# Reshaping a minibinder for a DUF1854 domain-containing protein

The binder covers a patch of strands and adjoining loops on a DUF1854 domain-containing protein, where valines and aromatic rings lie among charged side chains, many of them arginines.

Target sequence: MTTSLPATQAPELRRNSAGRLEWRGPDGEWVSGVVPVRAFPIQAPDRHVSLVGPDGHEVAYVESLAALDAPTRALIEQALHEREFTPVIRRLLEVSSFATPSTWTVETDRGVTRFVLKGEEDIRRLARDVLLIQDSHGVQYLIRRPLELDRHSRRLLDRFL

Starting binder, with 67 residues and four helices: MSEFEKYFKQFVKENPNLFELGLSPPIIQRFFAAYLEEQAGFSPEEVEEFKAEIEELIKEEMRRARR

Backbone model:
């Protein structure tokens, strides 16, 4: 019924206690795991920002960040900043335990790093073939095409899914 | 080679992670349509006329990104 968002209507957003962005839908329910995506990150970074839900579909669209009130714009800009610097995990090298909390040592596009996964709820499917991993400090990592990871990585990862 | 292909290649270059996020195709389609209208000067009617070609370019790039 009211699934479309008017181009001029500001999205209702908050940051939850885990530091994740949430969007309030038309039924008053909060959708967690919303991420902003810029269409023109270089040429016009403040225009055409999609707020994408956990299933990979758009929940809200912002034609211009400049038209938003300062608190709403700040929430979106912070989430954009965090996502745009999000490392992409290429391999899982080691996990300290298959029970959480677990310390993961991973190879990313930004180098090898180590972080603590506090609970399995911090592994979230962003889309059909993309996982978002949040560490104990709120730092986020992406896993692309988890089914296509090398065998060692796949075996380790499957124990947490 | 169609004119859309050169703009599409530039769009992909400027959005290196976009196809790796698993976004639904309509989001990518709208982003590229806006790029064509705002950066390349195509009318909305021209973009709609070539919708199928644009969709195929997006699908092929999504397949490539999955490799």
């Amino acid at each position: 019924m009211t699934t479309s968002l008017p181009a001029t209507q500001a999205p209702e957003l908050r940051r939850n206690s885990a530091g994740r962005l949430e969007w309030r839908g038309p039924d008053g329910e909060w959708v967690s795991g919303v991420v902003p995506v810029r269409a023109f990150p270089i040429q016009a970074p403040d225009r055409h920002v999609s707020l994408v839900g956990p299933d990979g579909h758009e929940v809200a669209y912002v034609e211009s960040l400049a038209a938003l009130d300062a608190p709403t714009r700040a929430l979106i800009e912070q989430a954009l900043h965090e996502r745009e610097f999000t490392p992409v995990i290429r391999r899982l090298l080691e996990v300290s335990s298959f029970a959480t909390p677990s310390t993961w040592t991973v190879e990313t596009d930004r180098g090898v790093t180590r972080f603590v996964l506090k609970g399995e709820e911090d592994i979230r499917r962003l889309a059909r073939d993309v996982l978002l991993i949040q560490d104990s400090h709120g730092v986020q990592y992406l896993i692309r095409r988890p089914l296509e990871l090398d065998r060692h990585s796949r075996r380790l990862l499957d124990r947490f899914l | 080679m169609s004119e859309f292909e050169k703009y599409f290649k530039q769009f992909v270059k400027e959005n290196p992670n976009l196809f790796e996020l698993g976004l639904s195709p309509p989001i990518i389609q709208r982003f590229f349509a806006a790029y064509l209208e705002e950066q390349a000067g195509f009318s909305p009617e021209e973009v709609e006329e070539f919708k199928a070609e644009i969709e195929e370019l997006i699908k092929e790039e999504m397949r490539r990104a999955r490799r």

All structures and effects on binding are computed, not measured. Each variant is compared with the reference, the best design so far. Substitutions are always in the binder, and target residues are identified as such.

## Asn17 to Phe

Does Asn17 to Phe improve predicted binding? Yes, and this variant becomes the reference. Neither side chain at this helix 2 position keeps in contact with the target. Binder Asn15 gains a hydrogen bond to the backbone of target Arg38, so the benefit may be indirect.

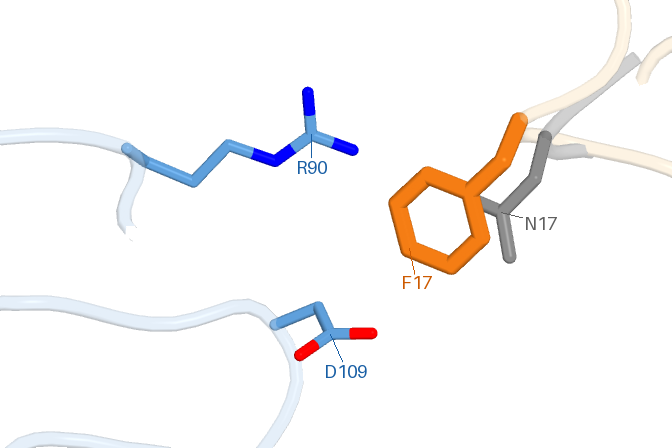
Asn17 to Phe, with the old side chain gray, the new one orange, and target Arg90 and Asp109 blue. Each close-up shows one of several predicted models, with close polar atoms joined by dashes; a bond that most other predictions lack is treated as absent in the text.

## Phe31 to Tyr

Does Phe31 to Tyr leave binding unchanged? No, predicted binding falls sharply. From helix 3, Phe31 rests against target Val37, Arg38, Ala39 and Ser50. The variant cannot be placed reliably, perhaps because this snug site accommodates an added hydroxyl poorly.

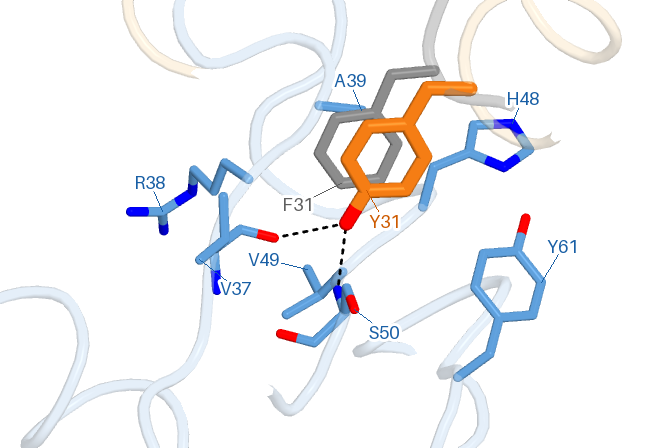
Phe31 to Tyr, with target Val37, Arg38, Ala39 and Ser50.

## Gln39 to Phe

Is Gln39 to Phe positive, negative or null for affinity? Positive, by prediction, and it is kept. The glutamine in helix 3 only grazes the target, whereas phenylalanine settles against target Phe40 and Gln43, plausibly burying more nonpolar surface.

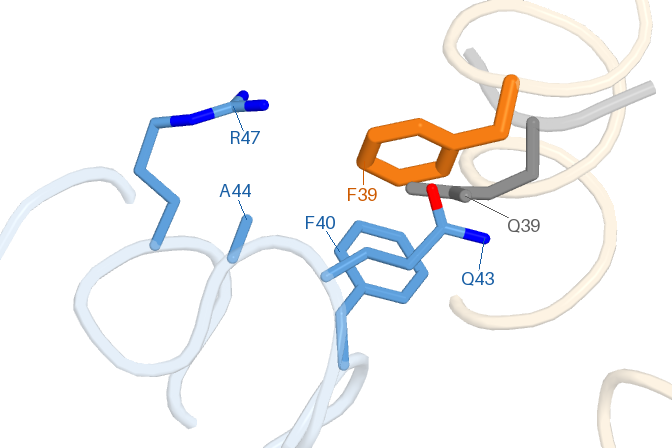
Gln39 to Phe, with target Phe40, Gln43 and Ala44.

## Phe19 to Asn

Does Phe19 to Asn improve binding? No, predicted binding weakens. Phe19 in helix 2 has no lasting target contact, and asparagine merely brushes target Arg144. Binder Ser24 loses its contact with target His57, while binder Phe31 gains one with target Val37. These small shifts do not clearly explain the loss.

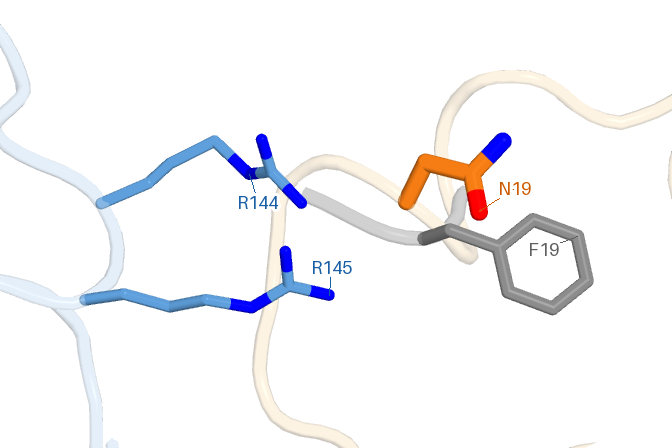
Phe19 to Asn, with target Arg144 and Arg145.

## Phe31 to Ala

Does Phe31 to Ala leave binding unchanged? No, modelled binding drops steeply, and no dependable pose emerges. In this reference, the ring's contact with target Arg38, Ala39 and Ser50 apparently gives support that a methyl group cannot.

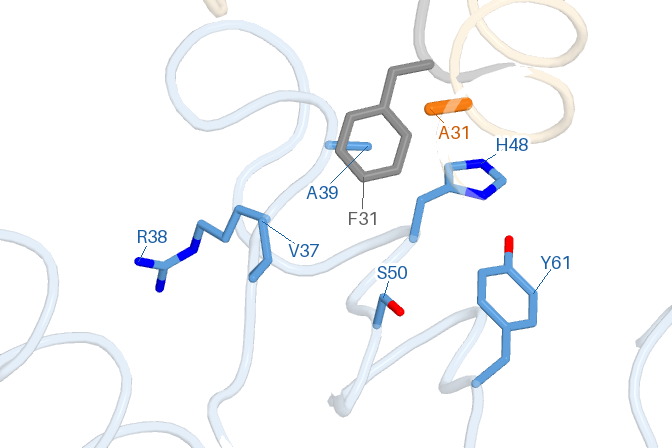
Phe31 to Ala, with target Arg38, Ala39 and Ser50.

## Lys13 to Gln, Leu21 to Pro and Phe31 to Tyr

Are Lys13 to Gln, Leu21 to Pro and Phe31 to Tyr together positive, negative or null? Strongly negative for predicted affinity. The binder shifts, position 21 leaves target Val37, and Tyr31 hydrogen-bonds to target Ser50. Position 13 stays out of contact. Proline may distort helix 2, although Tyr31 is already damaging alone.

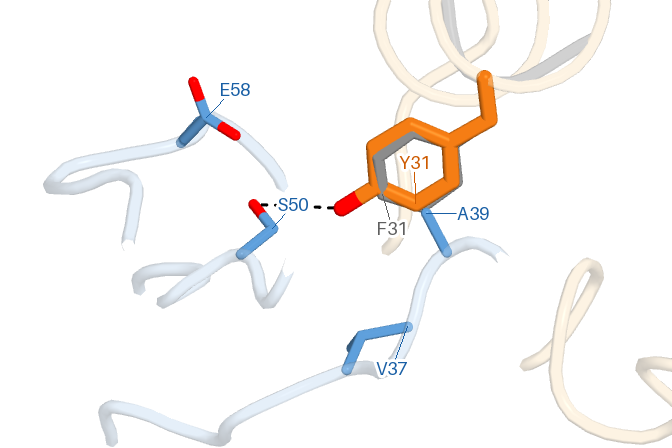
Phe31 to Tyr, with target Val37, Ala39 and Ser50, and the old binder overlaid on the new pose.

## Phe17 to Glu and Ala34 to Tyr

Do Phe17 to Glu and Ala34 to Tyr improve predicted binding? Yes, and both enter the reference. Glu17 forms salt bridges with target Arg83 and Arg144, where phenylalanine has no steady partner. In helix 3, Ala34 touches only target Phe40, while tyrosine also reaches target His48 and Tyr61. Charge pairing, wider aromatic contact or both could be responsible.

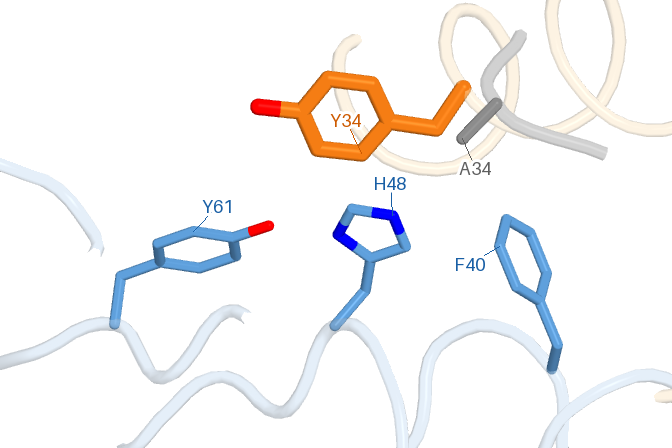
Ala34 to Tyr, with target Phe40, His48 and Tyr61.

## Phe31 to Tyr alongside Tyr34

Does Phe31 to Tyr leave binding unchanged in this setting? No, predicted binding goes down. Tyrosine adds hydrogen bonds to target Ser50 and Glu58, but binder Ser24 loses its bonds to the backbone of target Gly56. Accommodating the hydroxyl seems to unsettle the binder's loop.

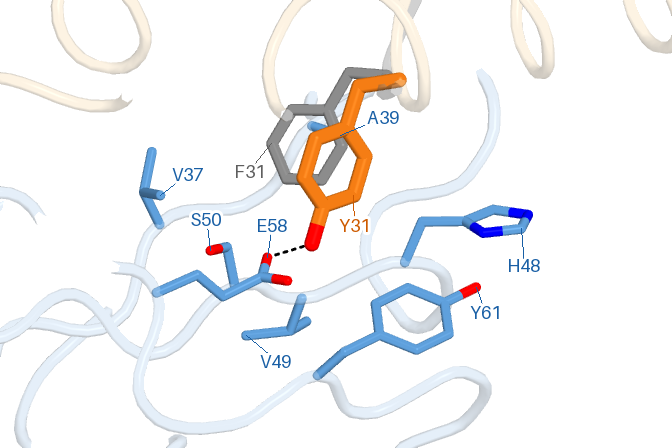
Phe31 to Tyr, with target His48, Ser50, Glu58 and Tyr61.

## Glu17 to Phe and Phe19 to Asn

How do Glu17 to Phe and Phe19 to Asn rate for affinity? Strongly negative, by prediction, with no trustworthy pose. Removing the carboxylate that pairs with target Arg83 and Arg144 probably compounds the cost already seen for Asn19.

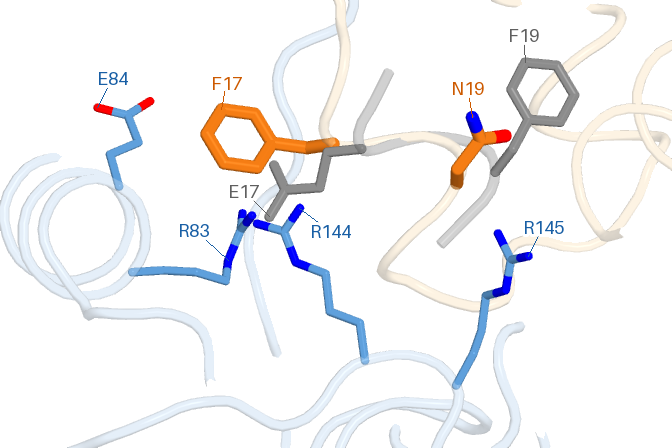
Glu17 to Phe and Phe19 to Asn, overlaid on the reference pose, with target Arg83, Arg144 and Arg145.

## Gly22 to His, Tyr35 to Met and Glu38 to Gln

Do Gly22 to His, Tyr35 to Met and Glu38 to Gln improve binding? No, predicted binding is far worse, and the binder's placement becomes uncertain. Histidine may crowd the loop near target Gly56 and Arg128. In helix 3, methionine removes a ring from target Phe40, and glutamine lacks the charge that pairs with target Arg47. Their separate effects are unknown.

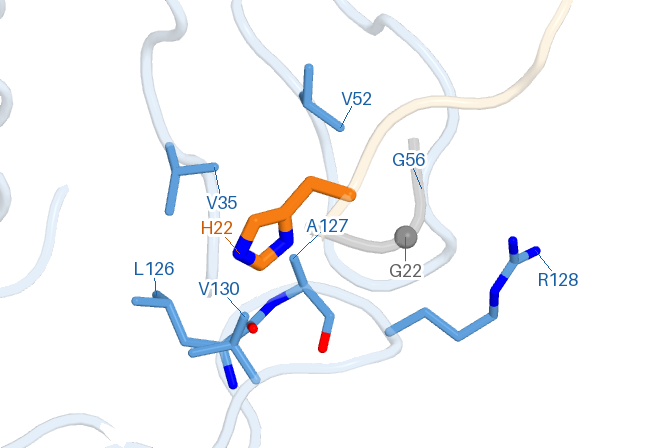
Gly22 to His, overlaid on the reference pose, with target Gly56, Ala127 and Arg128.

## Glu17 to Phe and Tyr34 to Ile

Do Glu17 to Phe and Tyr34 to Ile leave binding unchanged? No, computed binding declines. Phe17 leans on target Arg83 but cannot form salt bridges, and Ile34 keeps target Phe40 and His48 but misses target Tyr61. Either loss could matter.

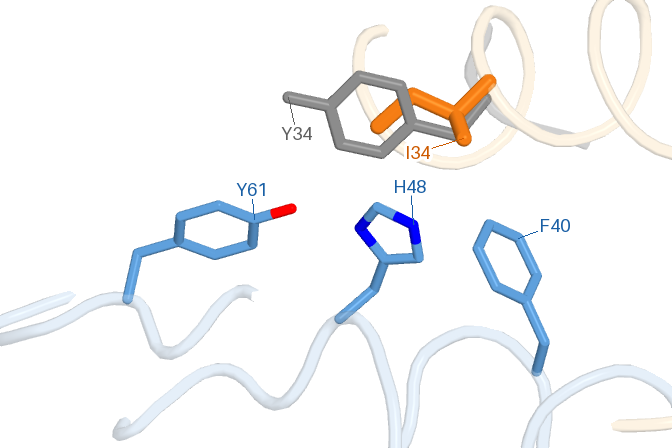
Tyr34 to Ile, with target Phe40, His48 and Tyr61.

## Lys9 to Glu

Is Lys9 to Glu positive, negative or null for predicted affinity? Null, most likely, so the reference stands. Neither residue at this helix 1 position engages the target, which may explain why reversing the charge matters so little.

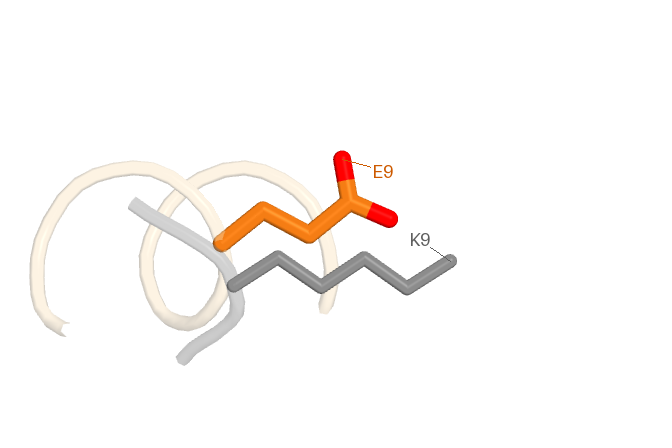
Lys9 to Glu, with no target residue near enough to show.

## Arg30 to Lys

Does Arg30 to Lys improve binding? No, it is predicted to be roughly neutral, and arginine stays. Both residues reach from helix 3 to pair with target Glu58 and lie against target Tyr61, so either long, positive side chain seems adequate.

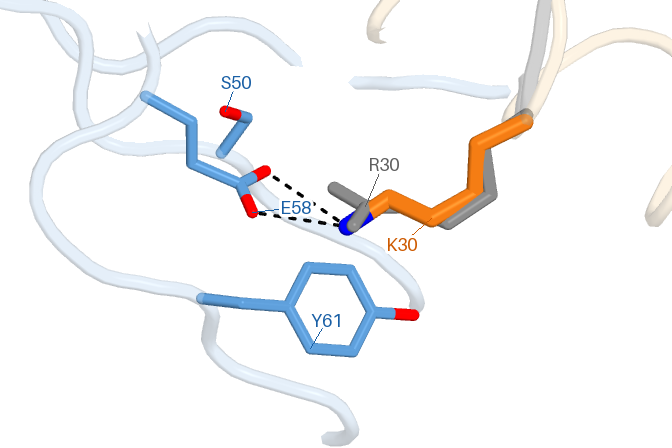
Arg30 to Lys, with target Ser50, Glu58 and Tyr61.

## Ser24 to Ala, Phe31 to Ala and Tyr34 to Gly

Do Ser24 to Ala, Phe31 to Ala and Tyr34 to Gly leave binding unchanged? No, predicted binding goes up, and all three are carried forward. In the loop, Ala24 gives up serine's side-chain hydrogen bond to target Gly56 but keeps the backbone one. Ala31 retains target Ala39 while losing target Ser50, and Gly34 only skims target Phe40.

These reduced contacts do not explain the gain. Because Ala31 alone is very costly in an earlier reference, its effect appears to depend on its neighbours. Shrinking positions 31 and 34 together may let helix 3 sit more comfortably.

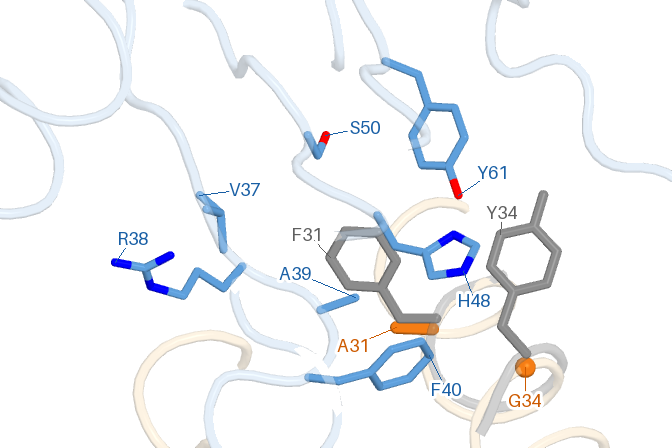
Phe31 to Ala and Tyr34 to Gly, with target Ala39, Phe40, His48 and Ser50.

## Asn15 to Arg

How does Asn15 to Arg rate for affinity? The prediction is strongly negative. This loop asparagine hydrogen-bonds to the backbone of target Arg38 and Ala39. Arginine keeps only the latter bond while adding one to target Gln43, and binder Tyr35 loses hold of target Phe40. The short amide probably fits this backbone better.

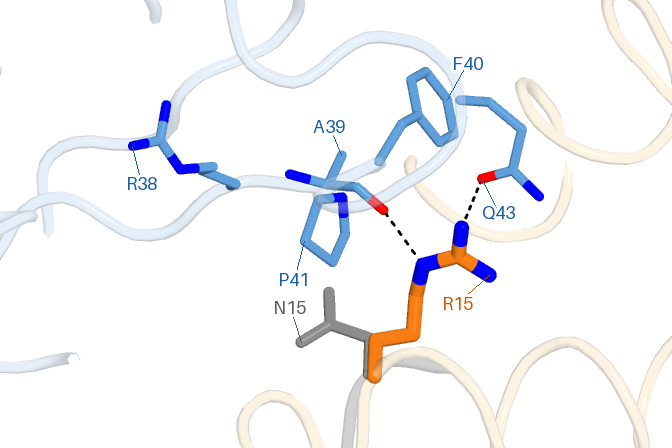
Asn15 to Arg, with target Arg38, Ala39, Phe40 and Gln43.

## Ala31 to Tyr

Does Ala31 to Tyr improve binding? No, modelled binding is much weaker. Tyrosine reaches beyond target Ala39 to target Ser50, Glu58 and Tyr61, but binder Ala24 parts from target His57, and binder Arg30 from target Tyr61. The bulky ring may win its contacts at its neighbours' expense.

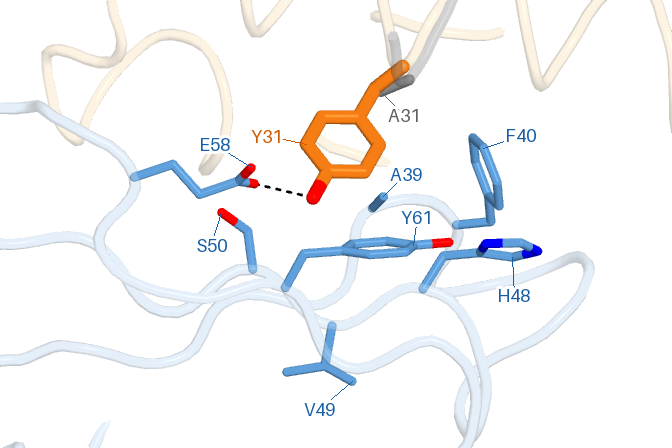
Ala31 to Tyr, with target Ala39, Ser50, Glu58 and Tyr61.

## Gln10 to Arg, Arg30 to Lys and Gly34 to Ile

Do Gln10 to Arg, Arg30 to Lys and Gly34 to Ile leave binding unchanged? No, predicted binding falls a long way. Position 10 stays off the target, and Lys30 preserves arginine's contacts. Ile34 presses against target Phe40 and His48, while binder Asn15 loses its bonds to the target backbone. Bulk at position 34 is a plausible cause, though it is not isolated here.

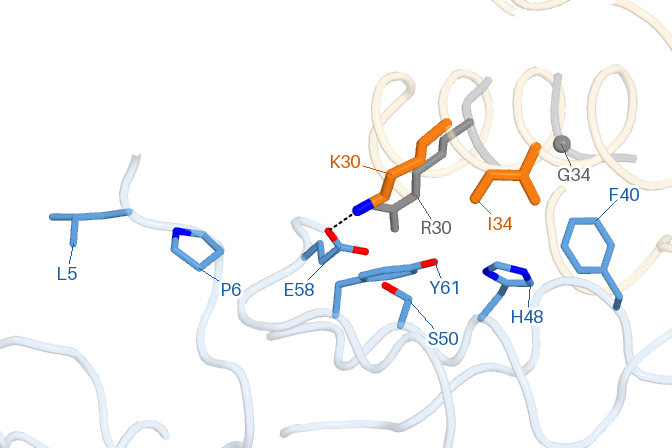
Arg30 to Lys and Gly34 to Ile, with target Phe40, His48, Glu58 and Tyr61.

## What this target wants from a binder

The best design differs from the start by Asn17 to Glu, Ser24 to Ala, Phe31 to Ala, Ala34 to Gly and Gln39 to Phe. Its predicted binding is far better, and its interface is modelled with confidence.

Final sequence: MSEFEKYFKQFVKENPELFELGLAPPIIQRAFAGYLEEFAGFSPEEVEEFKAEIEELIKEEMRRARR

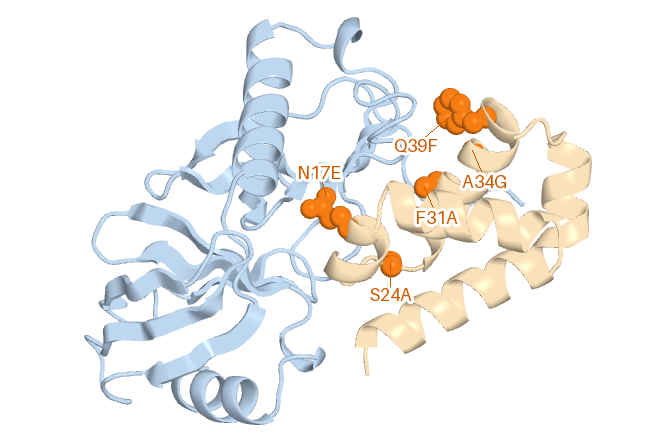
The final complex, with the target pale blue, the binder pale orange, and side chains that differ from the start as orange spheres.

The predictions favor complementary charges: Glu17 facing target Arg83 and Arg144, Glu38 facing target Arg47, and arginine or lysine at position 30 facing target Glu58. They also favor aromatic rings at binder positions 35 and 39 around target Phe40, and hydrogen bonds to the target backbone from the Asn15 side chain and the backbone of residue 24. Binder Phe19, Leu21 and Gly22 appear worth keeping, although the evidence for Glu17, Leu21, Gly22, Tyr35 and Glu38 comes only from combined substitutions.

Binder positions 31 and 34 are best considered together: Phe with Tyr does well, and Ala with Gly, accompanied by Ala24, does better. The predictions disfavor tyrosine at 31 in every setting tried, arginine at 15, and added contacts that come at the cost of hydrogen bonds to the target backbone.